Designing a minibinder against FlgB

The target is the flagellar basal body rod protein FlgB, from unclassified Candidatus Melainabacteria.

Target sequence: MFNTEGFQTLKGLTDALMQRQELLSNNLANIETKNYVRQDIDFSRVLSGLQNKLVPQDEGNESILSTARYRDYSGQMTLESEMSKLYDNHLRYTLMVKSISHHFEHMKKALEVRAS

Starting binder: MSIEELIELLLEKISEPVIDLLEVLDQEGVDAVVRRFGFDPDGEDPSEAEEDLKSILDKIADFVEELLSR

Modelled complex:
């Protein structure tokens, strides 16, 4: 089993964003459903938990997601707000992927192999 | 050092600035991310620029394999 915190961190971020996308899509699909309680992920808890990893990586990521997921009993769920959150989640995913790619390309240049 | 070990080292070095960027996005919004990290999400249409994590990891693995074969 890989003992790298870097891989588990990136996997944990991706898992959180994908799970949040699913929850938001379900909220949207139930926008007209009476008594539906929307679910979401508190992304700041995900980031905070991934920075304080003191447990085995796979167990830690599952615990972080379970802790960050919540039911929003406020009762206010509008089409506009759910679509805005879905776009925000996609933006987070897009920027995450671009950041990974950017830093990888930067490191490739720093590690440039000149026939050696 | 094995291919796996080098890949994991690269991912470790990538993950820290990724977390920093997402924290800035969470706390300060996309304009702050553009200013501090130089990404232009408007110039790179998000719907057209979707690249999944698997694709990036494959590119990293390919780079490492090429690097170690020299």
């Amino acid at each position: 089993m890989f003992n790298t915190e870097g891989f588990q961190t990136l996997k944990g971020l991706t898992d959180a964003l994908m799970q949040r996308q699913e929850l938001l899509s379900n909220n949207l699909a139930n926008i007209e459903t009476k008594n539906y309680v929307r679910q979401d992920i508190d992304f700041s808890r995900v980031l905070s938990g991934l920075q304080n990893k003191l447990v085995p990586q796979d167990e830690g990521n599952e615990s972080i997601l379970s802790t960050a997921r919540y039911r929003d009993y406020s009762g206010q769920m509008t089409l506009e707000s759910e679509m805005s959150k879905l776009y925000d989640n996609h933006l987070r995913y897009t920027l995450m992927v671009k950041s990974i790619s950017h830093h990888f390309e930067h490191m490739k240049k720093a590690l440039e192999v000149r026939a050696s | 050092m094995s291919i796996e070990e080098l890949i994991e080292l690269l991912l470790e070095k990538i993950s820290e600035p990724v977390i920093d960027l997402l924290e800035v996005l969470d706390q300060e919004g996309v304009d702050a991310v553009v200013r501090r990290f130089g990404f232009d999400p408007d110039g790179e249409d998000p719907s057209e620029a979707e690249e999944d994590l698997k694709s990036i990891l494959d590119k990293i693995a390919d780079f490492v394999e090429e690097l170690l074969s020299r």

Nothing here is measured in a laboratory: every structure and outcome is a computed prediction.

1. What happens when the starting binder, our first template, takes p.Phe39Glu/p.Pro41Glu/p.Phe63Leu? Result: predicted affinity is far lower, with no reliable pose. In the template, the binder's loop residues Phe39 and Pro41 rest against target Lys98, Ser99 and His102 and against target Leu95, respectively. Its Phe63, in helix 3, meets target Phe104, Lys108 and Leu111. Lost nonpolar packing is a plausible cause, but the replacements cannot be separated.

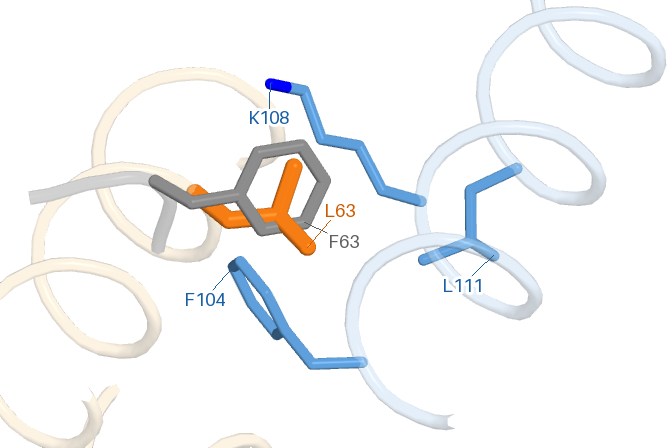
Binder p.Phe63Leu beside target Phe104, Lys108 and Leu111, with the old side chain gray, the new one orange and target residues blue. Dashes in these pictures mark polar contacts in a single prediction; the text goes by what most predictions agree on, which may be fewer bonds.

2. How does p.Leu10Arg/p.Asp52Leu/p.Phe63Tyr fare? Result: it ranks far lower and cannot be placed with confidence. Binder Leu10 lies against target Met107, while binder Asp52 only grazes target Tyr93. A charge beside that methionine, or a hydroxyl added to the binder's ring at 63, may be costly to bury.

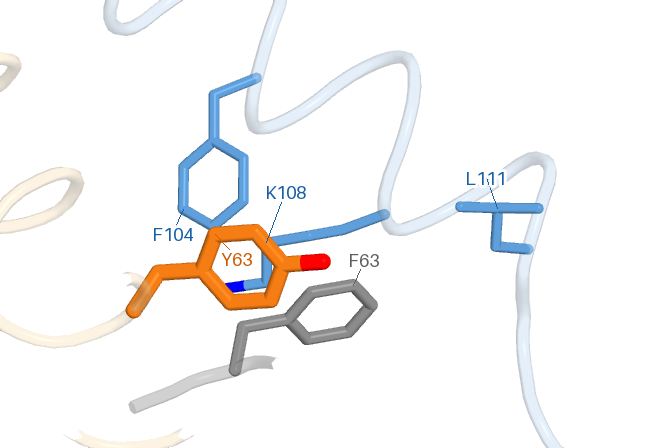
An overlay of p.Phe63Tyr near target Phe104, Lys108 and Leu111.

3. What does p.Ile19Leu do in the binder's first helix? Result: the design is predicted to bind better and becomes the template. Binder Leu19 keeps target Thr9 and Gln51 but, in this model, lacks isoleucine's contacts with target Leu13 and Leu50. Nearby, binder Asp26 gains a hydrogen bond to target Ser44 and a contact with Leu47. Leucine favors helices more than isoleucine does and may let this one settle better.

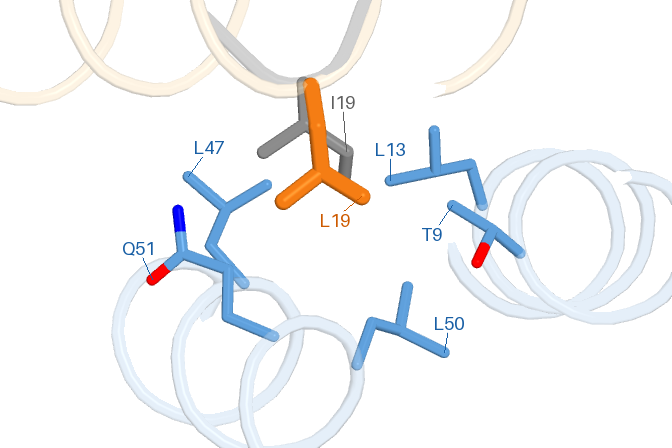
p.Ile19Leu among target Thr9, Leu13, Leu47, Leu50 and Gln51.

4. What about p.Ile56Leu/p.Phe63Asn, both in helix 3? Result: the pair is expected to hurt. Binder Leu56 retains target Ile100 but loses Val97. Binder Asn63 still touches target Phe104 and hydrogen-bonds to Lys108, yet no longer reaches Leu111 or Glu112. The new polar contact probably fails to repay the lost packing.

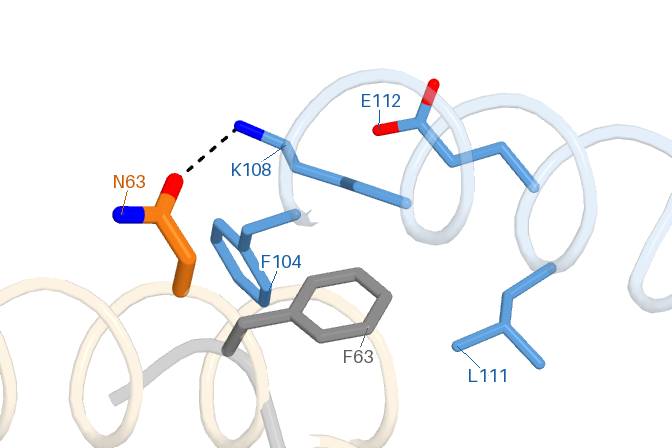
p.Phe63Asn with target Phe104, Lys108, Leu111 and Glu112.

5. How does the binder take p.Val33Leu/p.Lys59Leu? Result: it is predicted to bind far worse, and no dependable pose emerges. Binder Val33, in helix 2, only brushes target Leu95, as binder Lys59 does target Phe104. Such marginal contacts do not explain so large a loss.

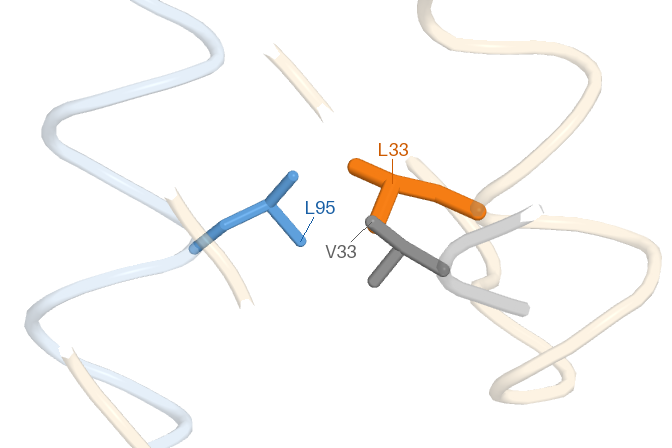
p.Val33Leu next to target Leu95.

6. What follows from p.Glu8Ser/p.Val33Tyr/p.Ile60Phe, one replacement in each helix? Result: predicted affinity is lower. Binder Tyr33 now packs against target Leu95, and binder Phe60 reaches target Met107 as well as Phe104. However, binder Ser8 scarcely holds target Thr4, and the binder's Phe39 and Pro41 let go of target Ser99, His102 and Leu95. The added bulk may displace that loop.

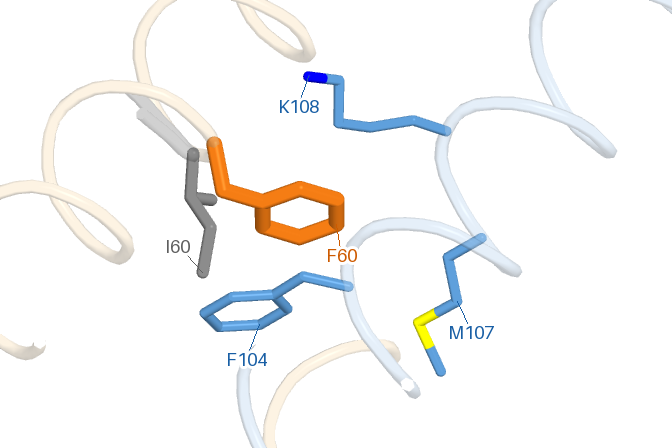
p.Ile60Phe with target Phe104, Met107 and Lys108.

7. Where does p.Leu11Ile/p.Ser15Arg/p.Lys59Ile rank? Result: far lower than the template. The pose shifts. Binder residue 11 trades target Phe2 and Phe7 for Gly6, and binder Arg15 keeps target Gly6 and Thr9 but loses Leu10. Binder Ile59 does gain packing against target Phe104. Arginine may be too long for a spot where helix 1 runs close to a target glycine.

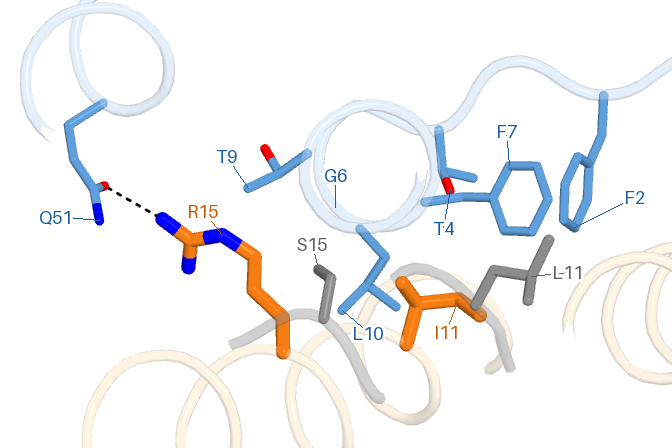
p.Ser15Arg and p.Leu11Ile near target Phe2, Gly6, Phe7, Thr9 and Leu10.

8. What is the effect of p.Glu12Leu/p.Leu22Lys/p.Phe63Glu? Result: the set is expected to hurt greatly, leaving no trustworthy pose. Binder Glu12 hardly touches target Gly6, but binder Leu22 sits against target Leu13 and Met96, and binder Phe63 covers target Phe104 and Leu111. Putting charges on these greasy patches is the likely problem.

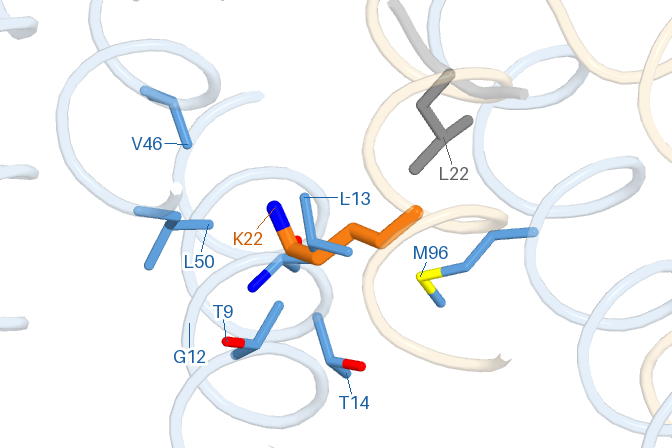
An overlay of p.Leu22Lys near target Leu13, Leu50 and Met96.

9. What do we get from p.Pro17Ser/p.Ile56Lys/p.Val64Ser? Result: predicted affinity is higher, and all three enter the template. Binder Ser17 adds a hydrogen bond to target His103, which proline only packed against; removing proline may also regularize helix 1. Binder Lys56 gives up target Ile100, keeps Val97 and hydrogen-bonds to Ser101. Binder Ser64 picks up target Phe2, and binder Leu6 gains target Leu111 and Arg114. No replacement can be credited alone.

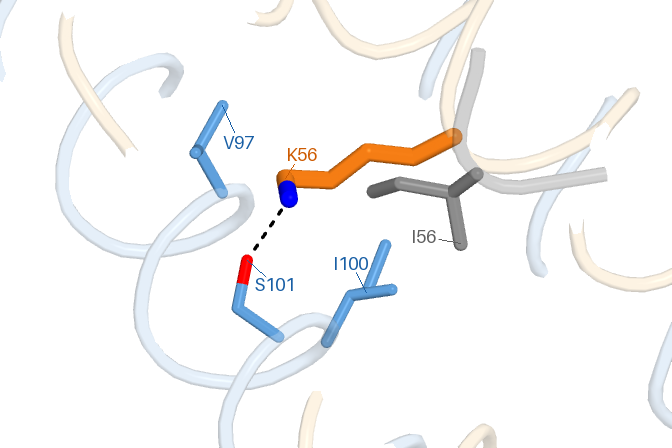
p.Ile56Lys with target Val97, Ile100 and Ser101.

10. How does p.Ser2Leu/p.Leu25Lys/p.Leu53Met compare? Result: it ranks far lower, without a credible pose. Binder Ser2 is peripheral, just reaching target Arg114. Binder Leu25 nestles among target Leu91, Arg92 and Leu95, where lysine would bring a positive charge to leucines and an arginine. Binder Leu53 fits against target Thr14, Tyr93, Met96 and Val97, a site that flexible methionine may fill less well.

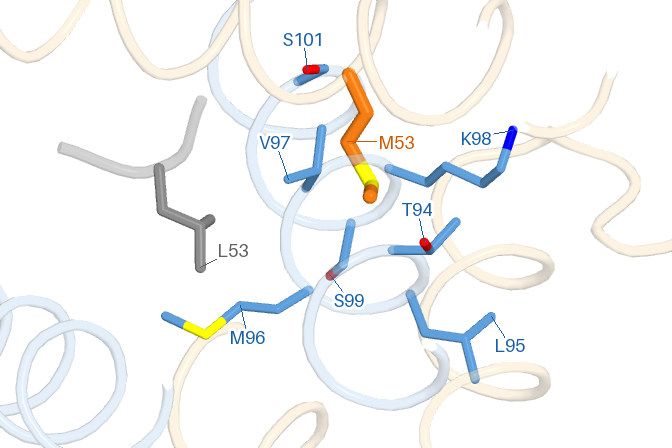
An overlay of p.Leu53Met near target Met96 and Val97.

11. What happens with p.Ser2Asp/p.Phe63Ile/p.Leu68Phe, near the binder's two ends? Result: the design is predicted to bind much worse, and its placement is unreliable. Aspartate might seem to suit nearby target Arg114, but the other replacements alter existing packing: binder Leu68 against target Phe2, and binder Phe63 against target Phe104, Lys108 and Leu111. Isoleucine, though nonpolar, may lack the ring's reach.

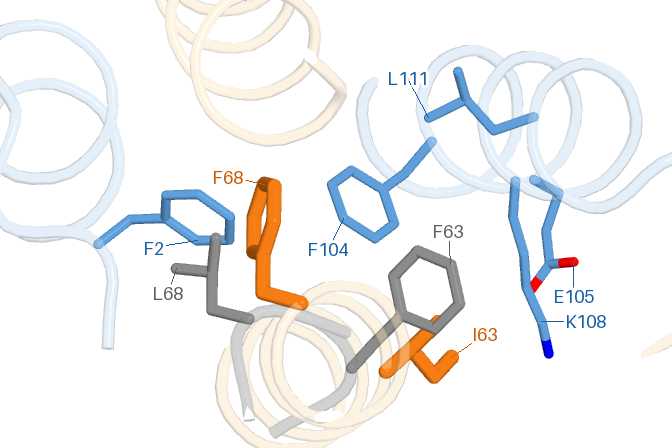
p.Phe63Ile and p.Leu68Phe with target Phe2, Phe104, Lys108 and Leu111.

12. What comes of p.Val18Ala/p.Leu22Ile/p.Leu57Phe? Result: predicted affinity is far lower, and no firm pose is found. Binder Val18 contacts target Leu10 and Met96; binder Leu22, target Leu13, Phe43, Leu47 and Arg92; and binder Leu57, target Phe7, Leu10, Lys11 and Thr14. All three positions stay nonpolar, which suggests that shape matters in this core.

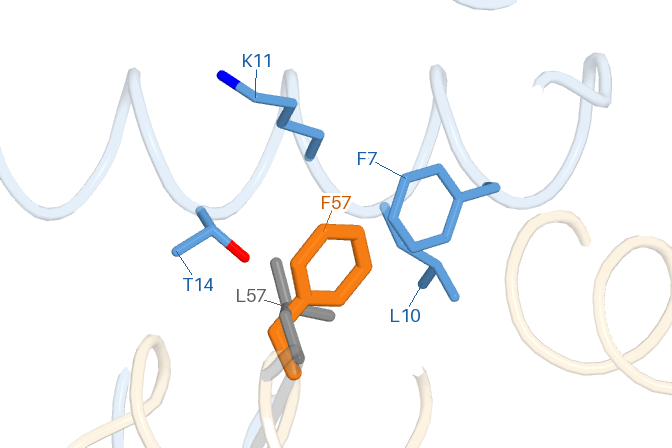
p.Leu57Phe among target Phe7, Leu10, Lys11 and Thr14.

13. What does p.Lys13Glu/p.Glu48Trp do? Result: the pair is expected to help, and the design becomes the template. Neither binder position, in helix 1 and a loop respectively, holds a steady target contact before or after. Binder Lys56 adds packing against target Ser101, but the contacts leave the gain largely unexplained.

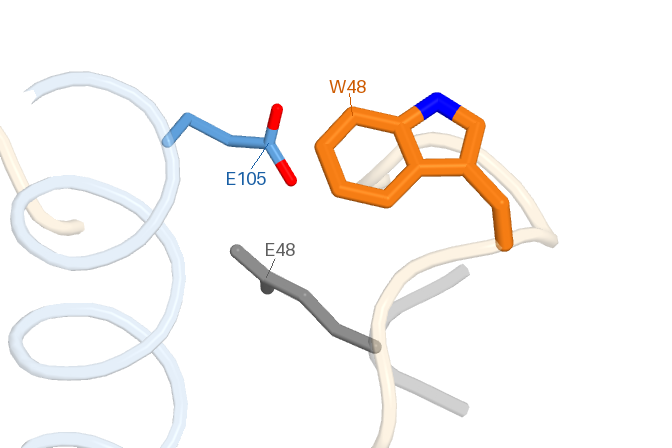
An overlay of p.Glu48Trp with target Glu105.

14. How does p.Leu25Ile/p.Glu50Phe/p.Phe63Ala turn out? Result: it ranks far lower, with no convincing pose. The binder's loop residue Glu50 has no lasting contact to lose. Alanine at binder 63 removes the ring that covers target Phe104 and Leu111, and isoleucine at binder 25 presents a different shape to target Leu91, Arg92 and Leu95. Either could weaken the packing.

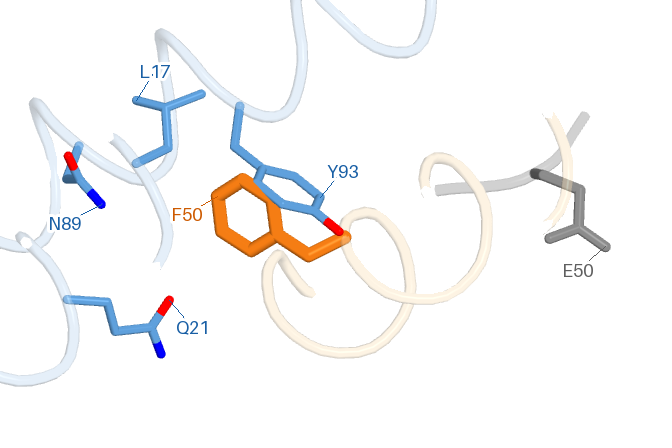
An overlay of p.Glu50Phe near target Leu17, Gln21, Asn89 and Tyr93.

15. What if the binder takes three acidic residues, p.Leu11Glu/p.Ser15Asp/p.Lys56Glu? Result: it is predicted to bind far worse. It also docks differently. Binder Glu11 loses leucine's contacts with target Phe2 and Met107, and binder Asp15 leaves target Gly6, Thr9 and Leu10, only skimming Val97. Binder Glu56 lies against target His103, without lysine's hydrogen bond to Ser101. The original arrangement probably cannot accommodate so much negative charge.

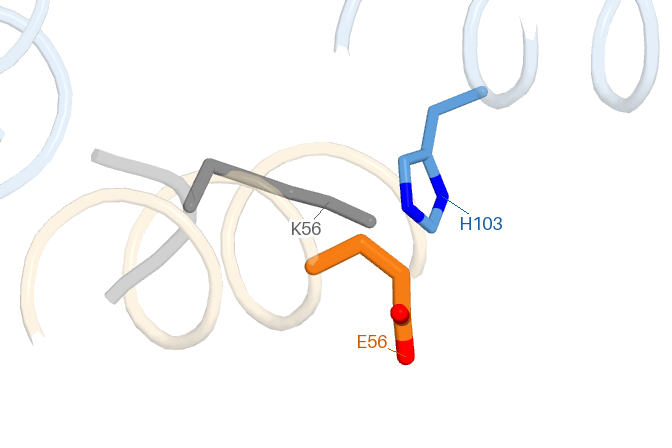
An overlay of p.Lys56Glu with target His103.

16. What about three new rings, p.Leu10Trp/p.Ile60His/p.Ala61Phe? Result: predicted affinity is much lower. Binder His60 loses target Phe7 but keeps Phe104, adds Ile100 and hydrogen-bonds to Ser101, while binder Phe61 adds target Phe2. Binder Trp10 keeps target Met107 but loses Leu111, and the binder's Met1, Ile3 and Leu6 all release target Arg114. The rings may pry the start of helix 1 away.

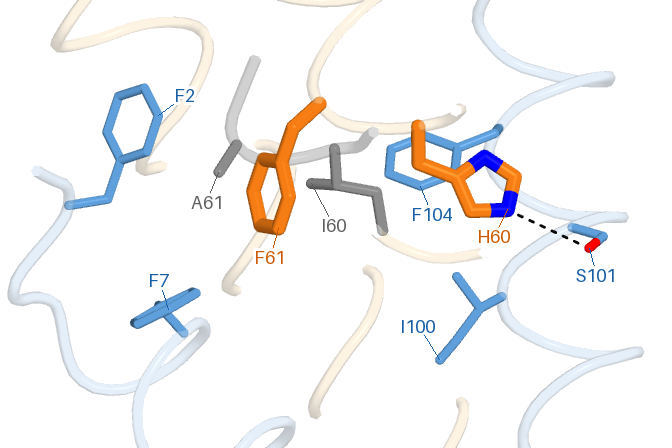
p.Ile60His and p.Ala61Phe with target Phe2, Phe7, Ile100, Ser101 and Phe104.

17. How does helix 1 respond to p.Leu10Tyr/p.Glu12Ile/p.Ser15Ala? Result: the design ranks higher and is the new template. Binder Tyr10 keeps target Met107 and Leu111 and extends to Ala110. Binder Ile12 gives up a hydrogen bond to the backbone of target Gly6 but removes a negative charge near target Glu5. Binder Ala15 preserves serine's packing against target Gly6, Thr9 and Leu10. Broader packing, less repulsion and a small helix-favoring residue could each contribute.

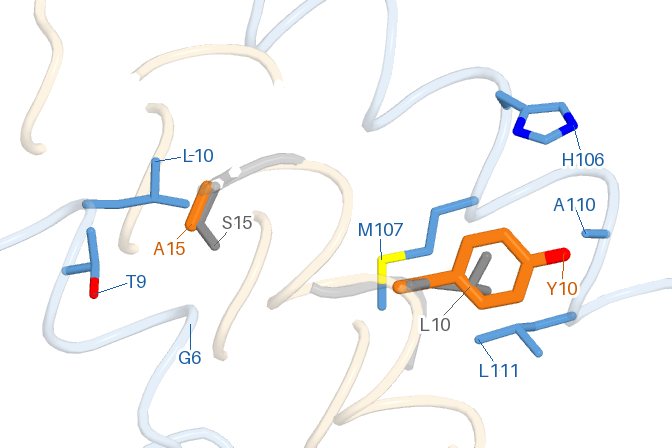
p.Ser15Ala and p.Leu10Tyr with target Gly6, Thr9, Leu10, Met107, Ala110 and Leu111.

18. What do the loop replacements p.Phe39Tyr/p.Glu44Ile/p.Arg70Gln bring? Result: predicted affinity is about the same, so the template stays. Binder Tyr39 meets target Lys98, Ser99 and His102 just as phenylalanine does, and these polar neighbors probably tolerate its hydroxyl. New contacts from binder Ile44 to target Thr94 and binder Pro46 to target His90 bring no evident benefit. Binder residue 70 remains unengaged.

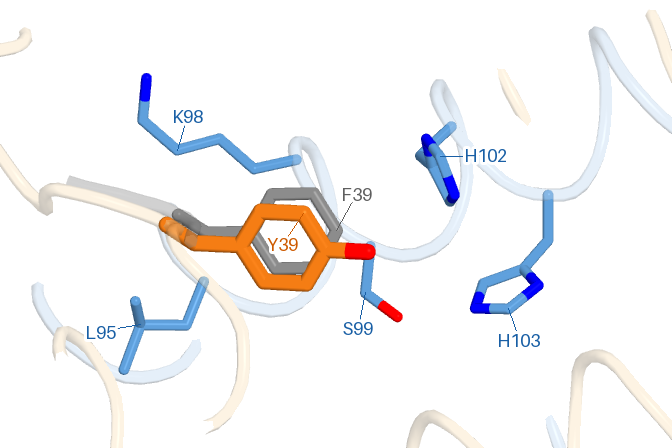
p.Phe39Tyr with target Leu95, Lys98, Ser99, His102 and His103.

19. What does p.Pro46Glu do in the binder's loop? Result: the design ranks about level with the template and is not kept. Neither proline nor glutamate makes a steady target contact here, which plausibly explains the indifference.

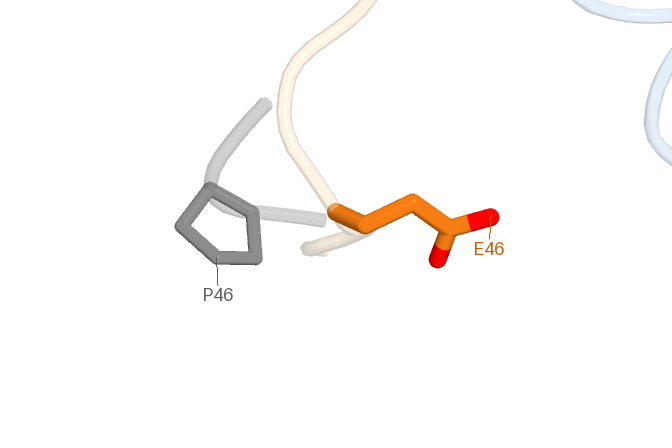
An overlay of p.Pro46Glu, with no target residue close enough to draw.

The best design overall is design 17, which has a confidently modelled interface and is predicted to bind far better than the start. It carries p.Leu10Tyr/p.Glu12Ile/p.Lys13Glu/p.Ser15Ala/p.Pro17Ser/p.Ile19Leu/p.Glu48Trp/p.Ile56Lys/p.Val64Ser.

Final binder: MSIEELIELYLIEIAESVLDLLEVLDQEGVDAVVRRFGFDPDGEDPSWAEEDLKSKLDKIADFSEELLSR

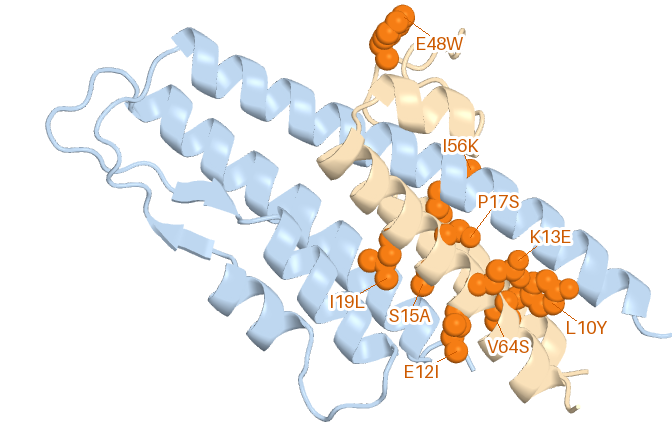
The whole final complex, with the target pale blue, the binder pale orange and side chains that differ from the start as orange spheres.

What does FlgB want from a binder? The predictions favor a broad, closely fitted nonpolar face. On helix 1, that means binder Tyr10 against target Met107, Ala110 and Leu111, binder Leu11 and a small residue at 15 beside target Gly6, and binder Ile14 and Val18 against target Leu10. Binder leucines at 19, 22 and 25 continue the face across target Leu13, Leu47, Leu91 and Leu95. On helix 3, binder Leu53, Leu57 and Ile60 cover target Met96, Val97, Phe7 and Phe104, while binder Phe63 spans target Phe104 to Leu111. Every design that replaces Phe63 ranks lower, although each carries other changes too.

Polar side chains are favored where they find partners: binder Ser17 with target His103, binder Lys56 with target Ser101, and binder Asp26 in a salt bridge with target Arg92. At binder 39, either phenylalanine or tyrosine suits the surface around target Lys98 and His102.

The predictions argue against charges at binder 10, 11, 15, 22, 25 and 63, extra bulk at 33, 57, 60 and 61, and the assumption that one nonpolar side chain can stand in for another. Since most replacements come in groups, these warnings are inferences from combinations; only p.Ile19Leu is predicted to help in a design that isolates it.